The target is a DUF1330 domain-containing protein.

Target sequence: MPKGYWVAHVDVDDMEIYKRYIAANAAPFAEYGARFLVRGGGRQTPEGQARARTVVIEFPSYEAALACYDSPGYQAAKALRDPVSTGDLVIIEGYDG

Starting nanobody, numbered sequentially along the chain: EVQLVESGGGLVQPGGSLTLSCAASGFTSSIYYMAWYRQAPGKKRELVAGVTNEGYTFYMDSVKGRFTISRDNAKNSVYLQMNSLRAEDTAVYYCAAVLDEGYLRLYWGQGTLVTVSS

Here is the predicted structure of the unmutated complex.
Amino acid sequence: MPKGYWVAHVDVDDMEIYKRYIAANAAPFAEYGARFLVRGGGRQTPEGQARARTVVIEFPSYEAALACYDSPGYQAAKALRDPVSTGDLVIIEGYDG
Amino acid sequence: EVQLVESGGGLVQPGGSLTLSCAASGFTSSIYYMAWYRQAPGKKRELVAGVTNEGYTFYMDSVKGRFTISRDNAKNSVYLQMNSLRAEDTAVYYCAAVLDEGYLRLYWGQGTLVTVSS
């Protein structure tokens, strides 16, 4: 079974409030088996445009990745970040070549 | 051995208060996040409240304003003060701990029963 992934590029307008979102998302991410592969690390953008912060999260399956997003716990956490961030989030199935 | 031990559950009347406690032992690294979940009969286990090792708290809307989570990092303990209890708060309450070791690893206690009834 392929893994599932969240791939996000995010601009954060207020890091103190965004940290409350980070606290709030810990439980649903752990519940659905999340592993951070990229968590705002150093980067280059050789082509195109990307918002300032890149996050990549791996889940045990595509279904788990979707279920985490739709969960009441994650949606409550998301409500904290929505006023203080702008981003693109893609939930995508992994490749088992 | 990693253990989470809950205590403080019991029978309480509507409008009453109860304090749950959970002590964590056997962990070799600091605990990133501690939380309370609950599971009512026939329902899915749901998050109630959580707190980070830096003291940032989070509450689900169903308990906000009635429940208070707190944490003592020196004792590896987390507490849930439950006020204005209602019948719908009846559930088995589980302590949970999250370690951030590249994965977010979730550990569970055995649960403590809270019954809110006249």

All structures and binding effects here are computed rather than measured, and they may be mistaken.

## Design 1: Y56L and Y103F

Q: The binder's Y56, in CDR2, hydrogen-bonds to target E16, and its Y103, in CDR3, rests against target R35. What happens when Y56L and Y103F remove both hydroxyls?

A: Predicted affinity decreases, and the starting sequence remains the working design. No reliable binding arrangement emerges. Leucine cannot keep the bond to E16, which may matter, but either edit could be responsible.

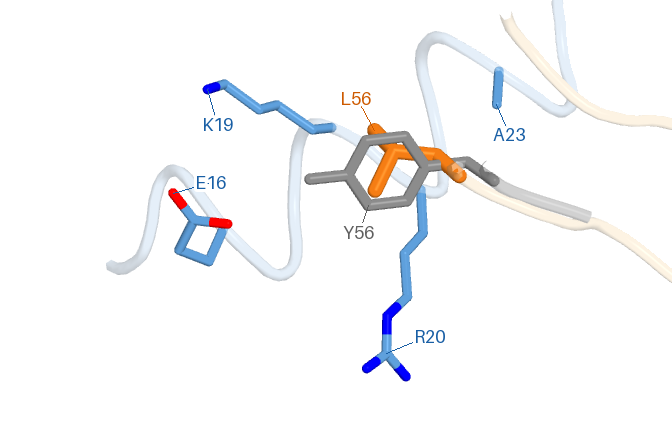
Y56L near target E16, K19, R20 and A23, with the old side chain gray, the new one orange and target residues blue. Each close-up shows one of several predicted models, with close polar atoms joined by dashes; the discussion ignores those that don't recur across predictions.

## Design 2: Y33V and Y103R

Q: In CDR1, the binder's Y33 lies against target A26 and A27, while its Y103 meets target R35. How does the pair Y33V and Y103R fare?

A: This is expected to be a stronger binder, and it becomes the working design. V33 only grazes target A23 and A26, and R103 stays against R35 despite their shared positive charge. Binder V98 gains contact with A26 and A27, but other packing is lost, so the contacts do not clearly explain the gain.

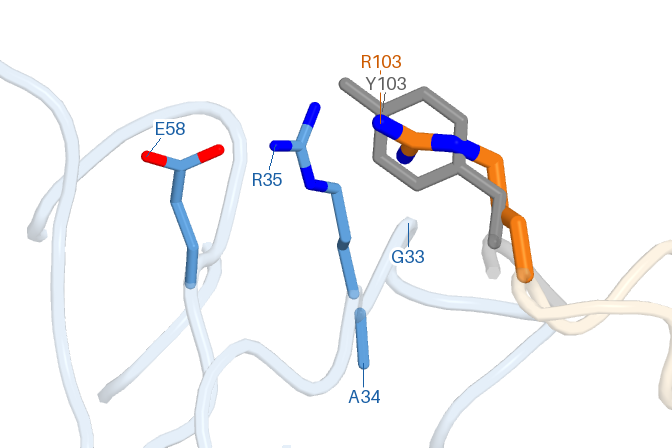
Y103R beside target G33, A34, R35 and E58.

## Design 3: F58I and L106F

Q: The binder's F58, in CDR2, covers target A23 and A24, and its L106, in CDR3, touches target A30 and E31. What if F58I removes one ring while L106F adds another?

A: Predicted affinity decreases sharply, and neither edit is kept. The binder cannot be placed with confidence, so there are no contacts to tell the two effects apart.

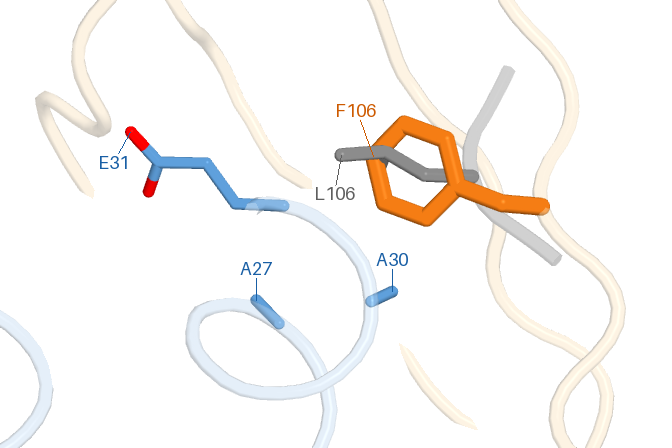
L106F near target A27, A30 and E31.

## Design 4: R103Y and L104I

Q: In CDR3, R103 sits against target R35, and L104 against target A26, F29 and A30. What comes of combining R103Y with L104I?

A: The pair is predicted to be harmful, so the working design stands. Y103 hydrogen-bonds to R35, I104 exchanges F29 for target F36, and the binder's framework Y37 loses its hydrogen bond to target E31. Those losses may outweigh the relief of charge repulsion, though neither edit is tested alone.

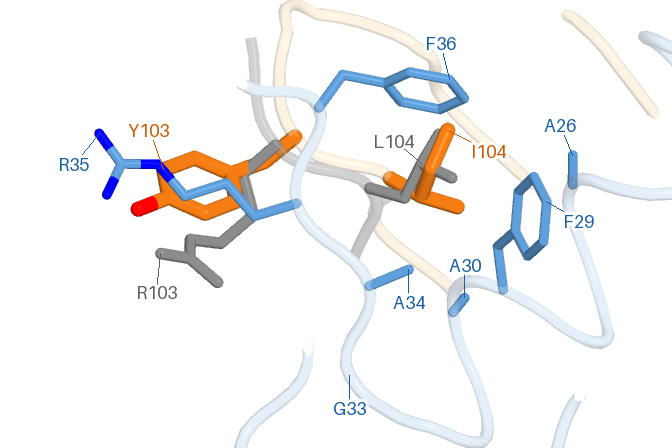
L104I and R103Y among target A26, F29, A30, R35 and F36.

## Design 5: Y32T and F58Y

Q: The binder's Y32, in CDR1, contacts target A26, and its F58 contacts target A23 and A24. What follows when Y32T shrinks the first and F58Y gives the second a hydroxyl?

A: Predicted affinity increases, and both edits are carried forward. T32 settles on A23. Y58 hydrogen-bonds to the backbone of A24 and reaches target A76, while binder Y56 gains a hydrogen bond to target R20. Alanine side chains offer no polar partner, so reaching the backbone may be useful, but the credit belongs to the pair.

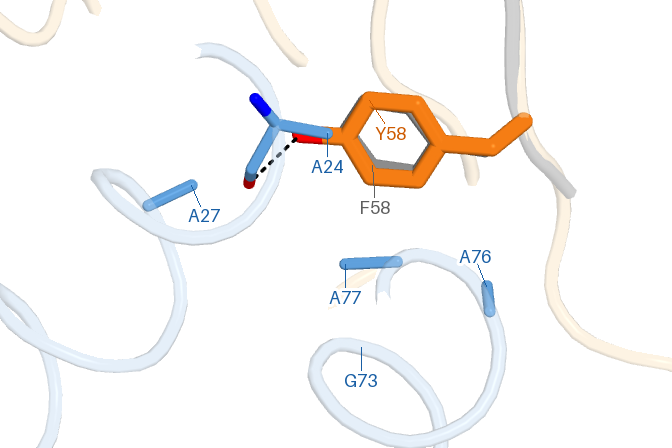
F58Y near target A24, A27, G73, A76 and A77, with the old binder laid onto the new pose.

## Design 6: T32M

Q: The binder's T32 rests on target A23. What does the longer side chain of T32M do here?

A: It is expected to make a much weaker binder, so T32 stays. M32 merely brushes target A26. Binder Y56 and Y58 lose their hydrogen bonds to the target, and binder L104 leaves target F29. Methionine seems to fit poorly enough to disturb the other loops.

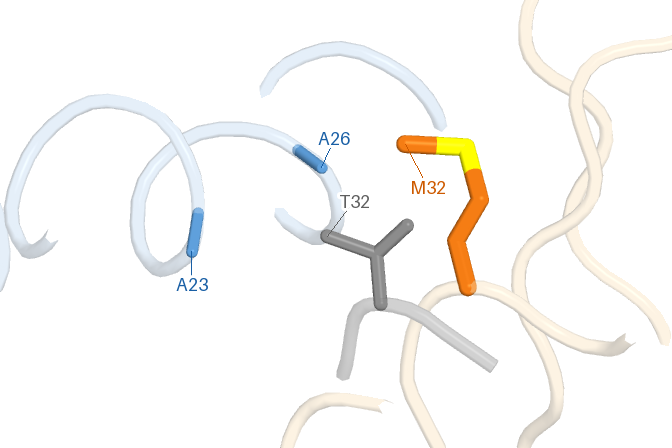
T32M beside target A23 and A26.

## Design 7: L106Y

Q: The binder's L106 lies against target A30 and E31. How does L106Y, bringing a ring and a hydroxyl, change the picture?

A: The edit is predicted to be very harmful and is dropped. Y106 keeps A30 but not E31, and binder Y56 loses its bond to target R20. A rigid ring may be hard to accommodate against this helix.

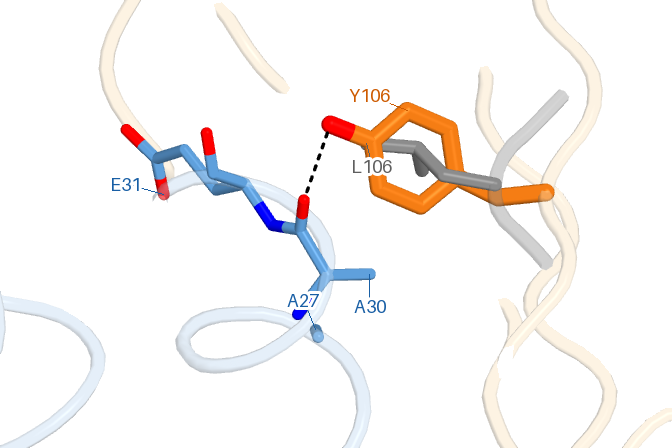
L106Y with target A27, A30 and E31.

## Design 8: Y58D and G102I

Q: The binder's Y58 bonds to the backbone of target A24 and touches target A76, while G102, in CDR3, just skims target R39. What do Y58D and G102I do together?

A: Predicted affinity decreases steeply, leaving the working design unchanged. The modelled complex is too uncertain to read. Aspartate may be ill suited to a nonpolar patch, and isoleucine may restrict a loop that needs glycine's freedom.

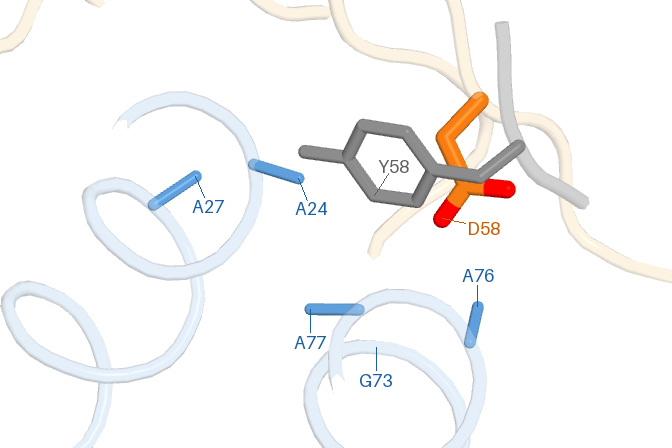
Y58D near target A24, A27, G73, A76 and A77.

## Design 9: L106M

Q: The binder's L106 still meets target A30 and E31. What if L106M swaps its branched side chain for an unbranched one?

A: The result is expected to be a stronger binder, and M106 joins the working design. It touches the same residues, and the binder's framework M60 gains contact with target P72. Methionine's flexibility plausibly lets it follow the helix surface more closely.

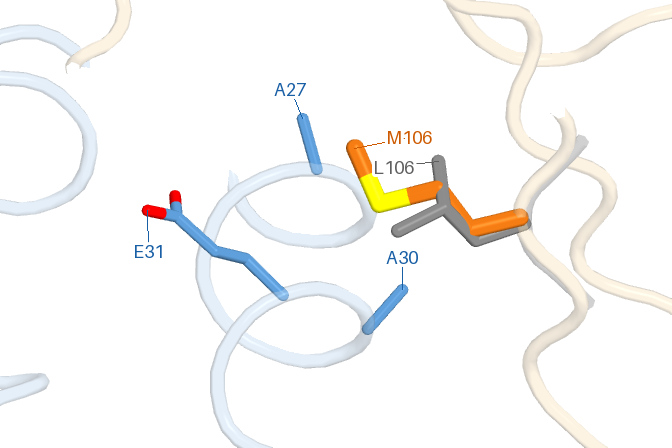
L106M beside target A27, A30 and E31.

## Design 10: L104A and M106H

Q: The binder's L104 covers target A26, F29 and A30, and its M106 covers target A30 and E31. What is the effect of L104A with M106H?

A: Together they are predicted to be very harmful, and both are set aside. A104 keeps the same neighbours, and H106 even adds hydrogen bonds to the target backbone at A27 and E31, although binder Y37 stops packing against E31. Alanine buries less surface than leucine, and histidine is a polar ring, so either could cost more than the new bonds return.

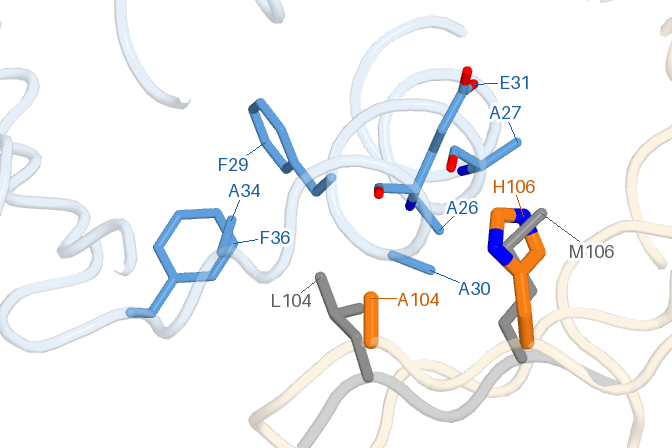
L104A and M106H among target A26, A27, F29, A30, E31 and F36.

## Design 11: M106K

Q: The binder's M106 touches target A30 and the acidic E31. How does a positive charge, through M106K, fare there?

A: Predicted affinity decreases, and methionine stays. K106 contacts both residues but forms no salt bridge with E31. Its flexible chain probably fits, while its charge may lose contact with water without gaining a partner.

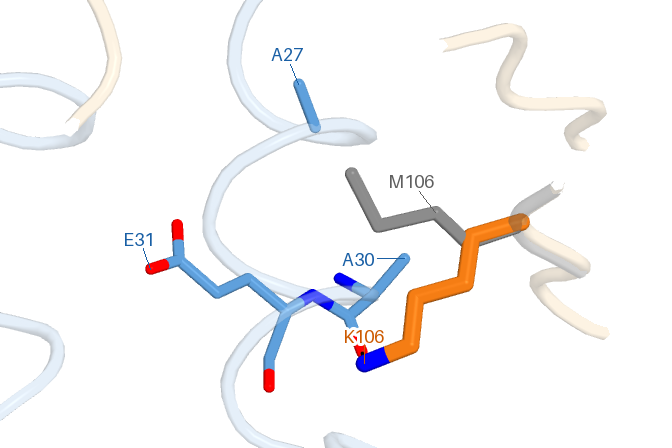
M106K near target A27, A30 and E31.

## Design 12: G102S

Q: The binder's G102 makes only glancing contact with target R39. What does the small side chain added by G102S do?

A: This design is expected to be a much weaker binder, so glycine is retained. S102 has no consistent target contact, and binder M60 loses target P72. Contacts explain little of so large an effect. Glycine may permit a CDR3 backbone shape that serine and isoleucine both resist.

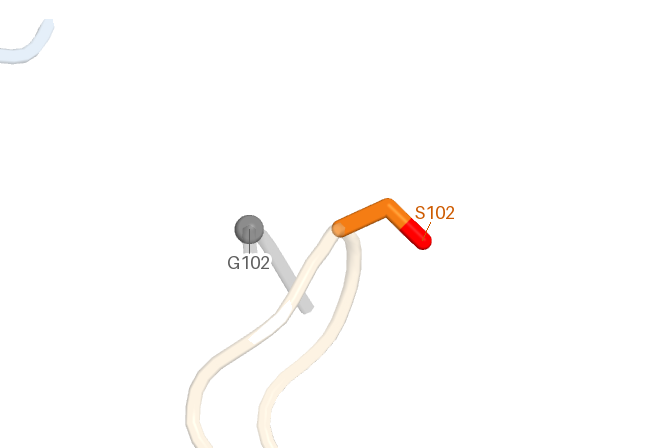
G102S, with no target residue close enough to be drawn.

## Design 13: M106F

Q: The binder's M106 rests on target A30 and E31. What happens with M106F, which stays nonpolar but is aromatic?

A: Predicted affinity decreases greatly, and the working design keeps M106. F106 holds both contacts and adds target A27, so touching more residues is not enough. Every design with a ring here does poorly, which suggests a problem of shape.

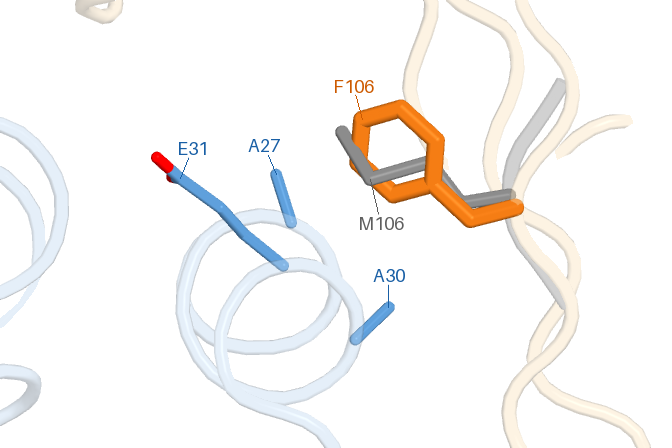
M106F with target A27, A30 and E31.

## Design 14: V33Y

Q: The binder's V33 lightly touches target A23, A24, A26 and A27. What does V33Y, a return to the starting residue, do in this setting?

A: It is predicted to be helpful and is carried forward. Y33 lies against A24 and A27. Binder Y56 moves from target R20 to target A24 and L80, and binder Y58 reaches target P72. The ring probably covers the alanines better than valine does. This hints that Y103R drove the gain in design 2, though the surrounding residues have since changed.

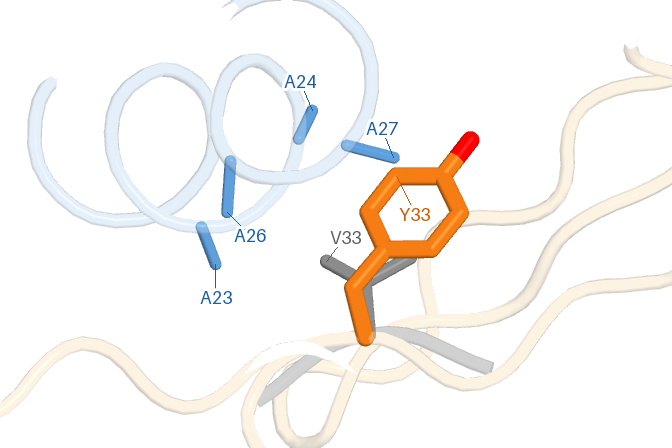
V33Y beside target A23, A24, A26 and A27.

## Design 15: Y58S

Q: The binder's Y58 now lies across target P72, G73 and A76. What if Y58S keeps a hydroxyl but removes the ring?

A: A much weaker binder is expected, and Y58 stays. The binder shifts on the target, bringing S58 onto target A23 and A24 and Y56 onto target K19. Binder T32 and Y33 lose packing, and binder Y37 loses its hydrogen bond to target E31. The ring appears to help hold the whole binder in position.

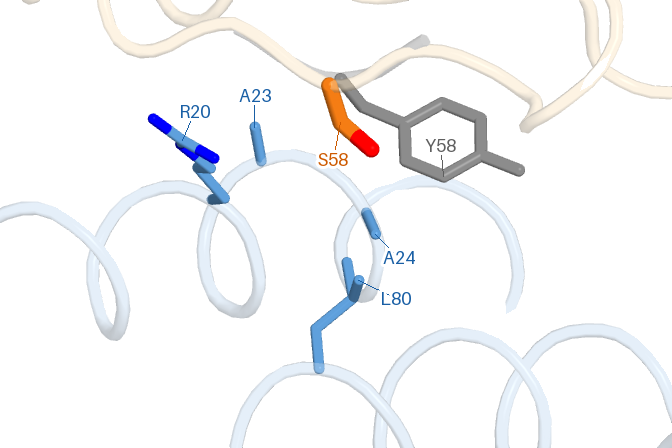
Y58S near target R20, A23, A24 and L80, with the old binder laid onto the new pose.

## Design 16: T32L and Y56T

Q: The binder's T32 touches target A23, and its Y56 touches target A24 and L80. What results when T32L enlarges one and Y56T shrinks the other?

A: The pair is predicted to be very harmful, and neither edit is adopted. No dependable structure of the complex emerges. Leucine may fit poorly at 32, as methionine seems to, or threonine may be too short to span A24 and L80.

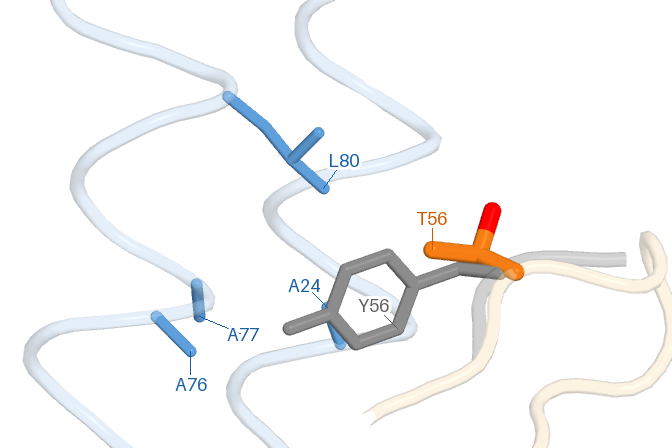
Y56T near target A24, A76, A77 and L80, with the variant laid onto the earlier design's pose.

## What the predictions favor

The best of the series is design 14, which differs from the start by Y32T, F58Y, Y103R and L106M. It is expected to be a much stronger binder than the start, and its interface is modelled with confidence.

Final sequence: EVQLVESGGGLVQPGGSLTLSCAASGFTSSITYMAWYRQAPGKKRELVAGVTNEGYTYYMDSVKGRFTISRDNAKNSVYLQMNSLRAEDTAVYYCAAVLDEGRLRMYWGQGTLVTVSS

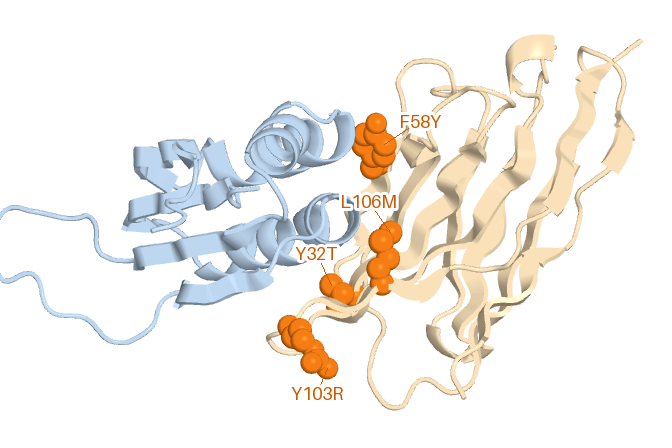
The final complex, with the target pale blue, the binder pale orange and side chains that differ from the start as orange spheres.

The predictions favor close nonpolar coverage of the target's helical alanines A23, A24, A26, A27 and A30, supplied by binder T32, Y33, T52 and V98. Tyrosines at binder 56 and 58 extend that cover to target P72, G73, A76 and L80, while binder L104 reaches target F29 and F36. Polar contacts complete the site: binder Y37 hydrogen-bonds to target E31, and binder D100 forms a salt bridge with target R39.

Within the binder, single edits support tyrosine over valine at 33, tyrosine over serine at 58, threonine over methionine at 32, glycine at 102 and flexible, uncharged methionine at 106. The case for Y56, R103 and L104 rests on paired edits and is less certain. The predictions argue against a ring or lysine at 106, methionine or leucine at 32, a side chain at 102, and loss of the aromatic ring at 58.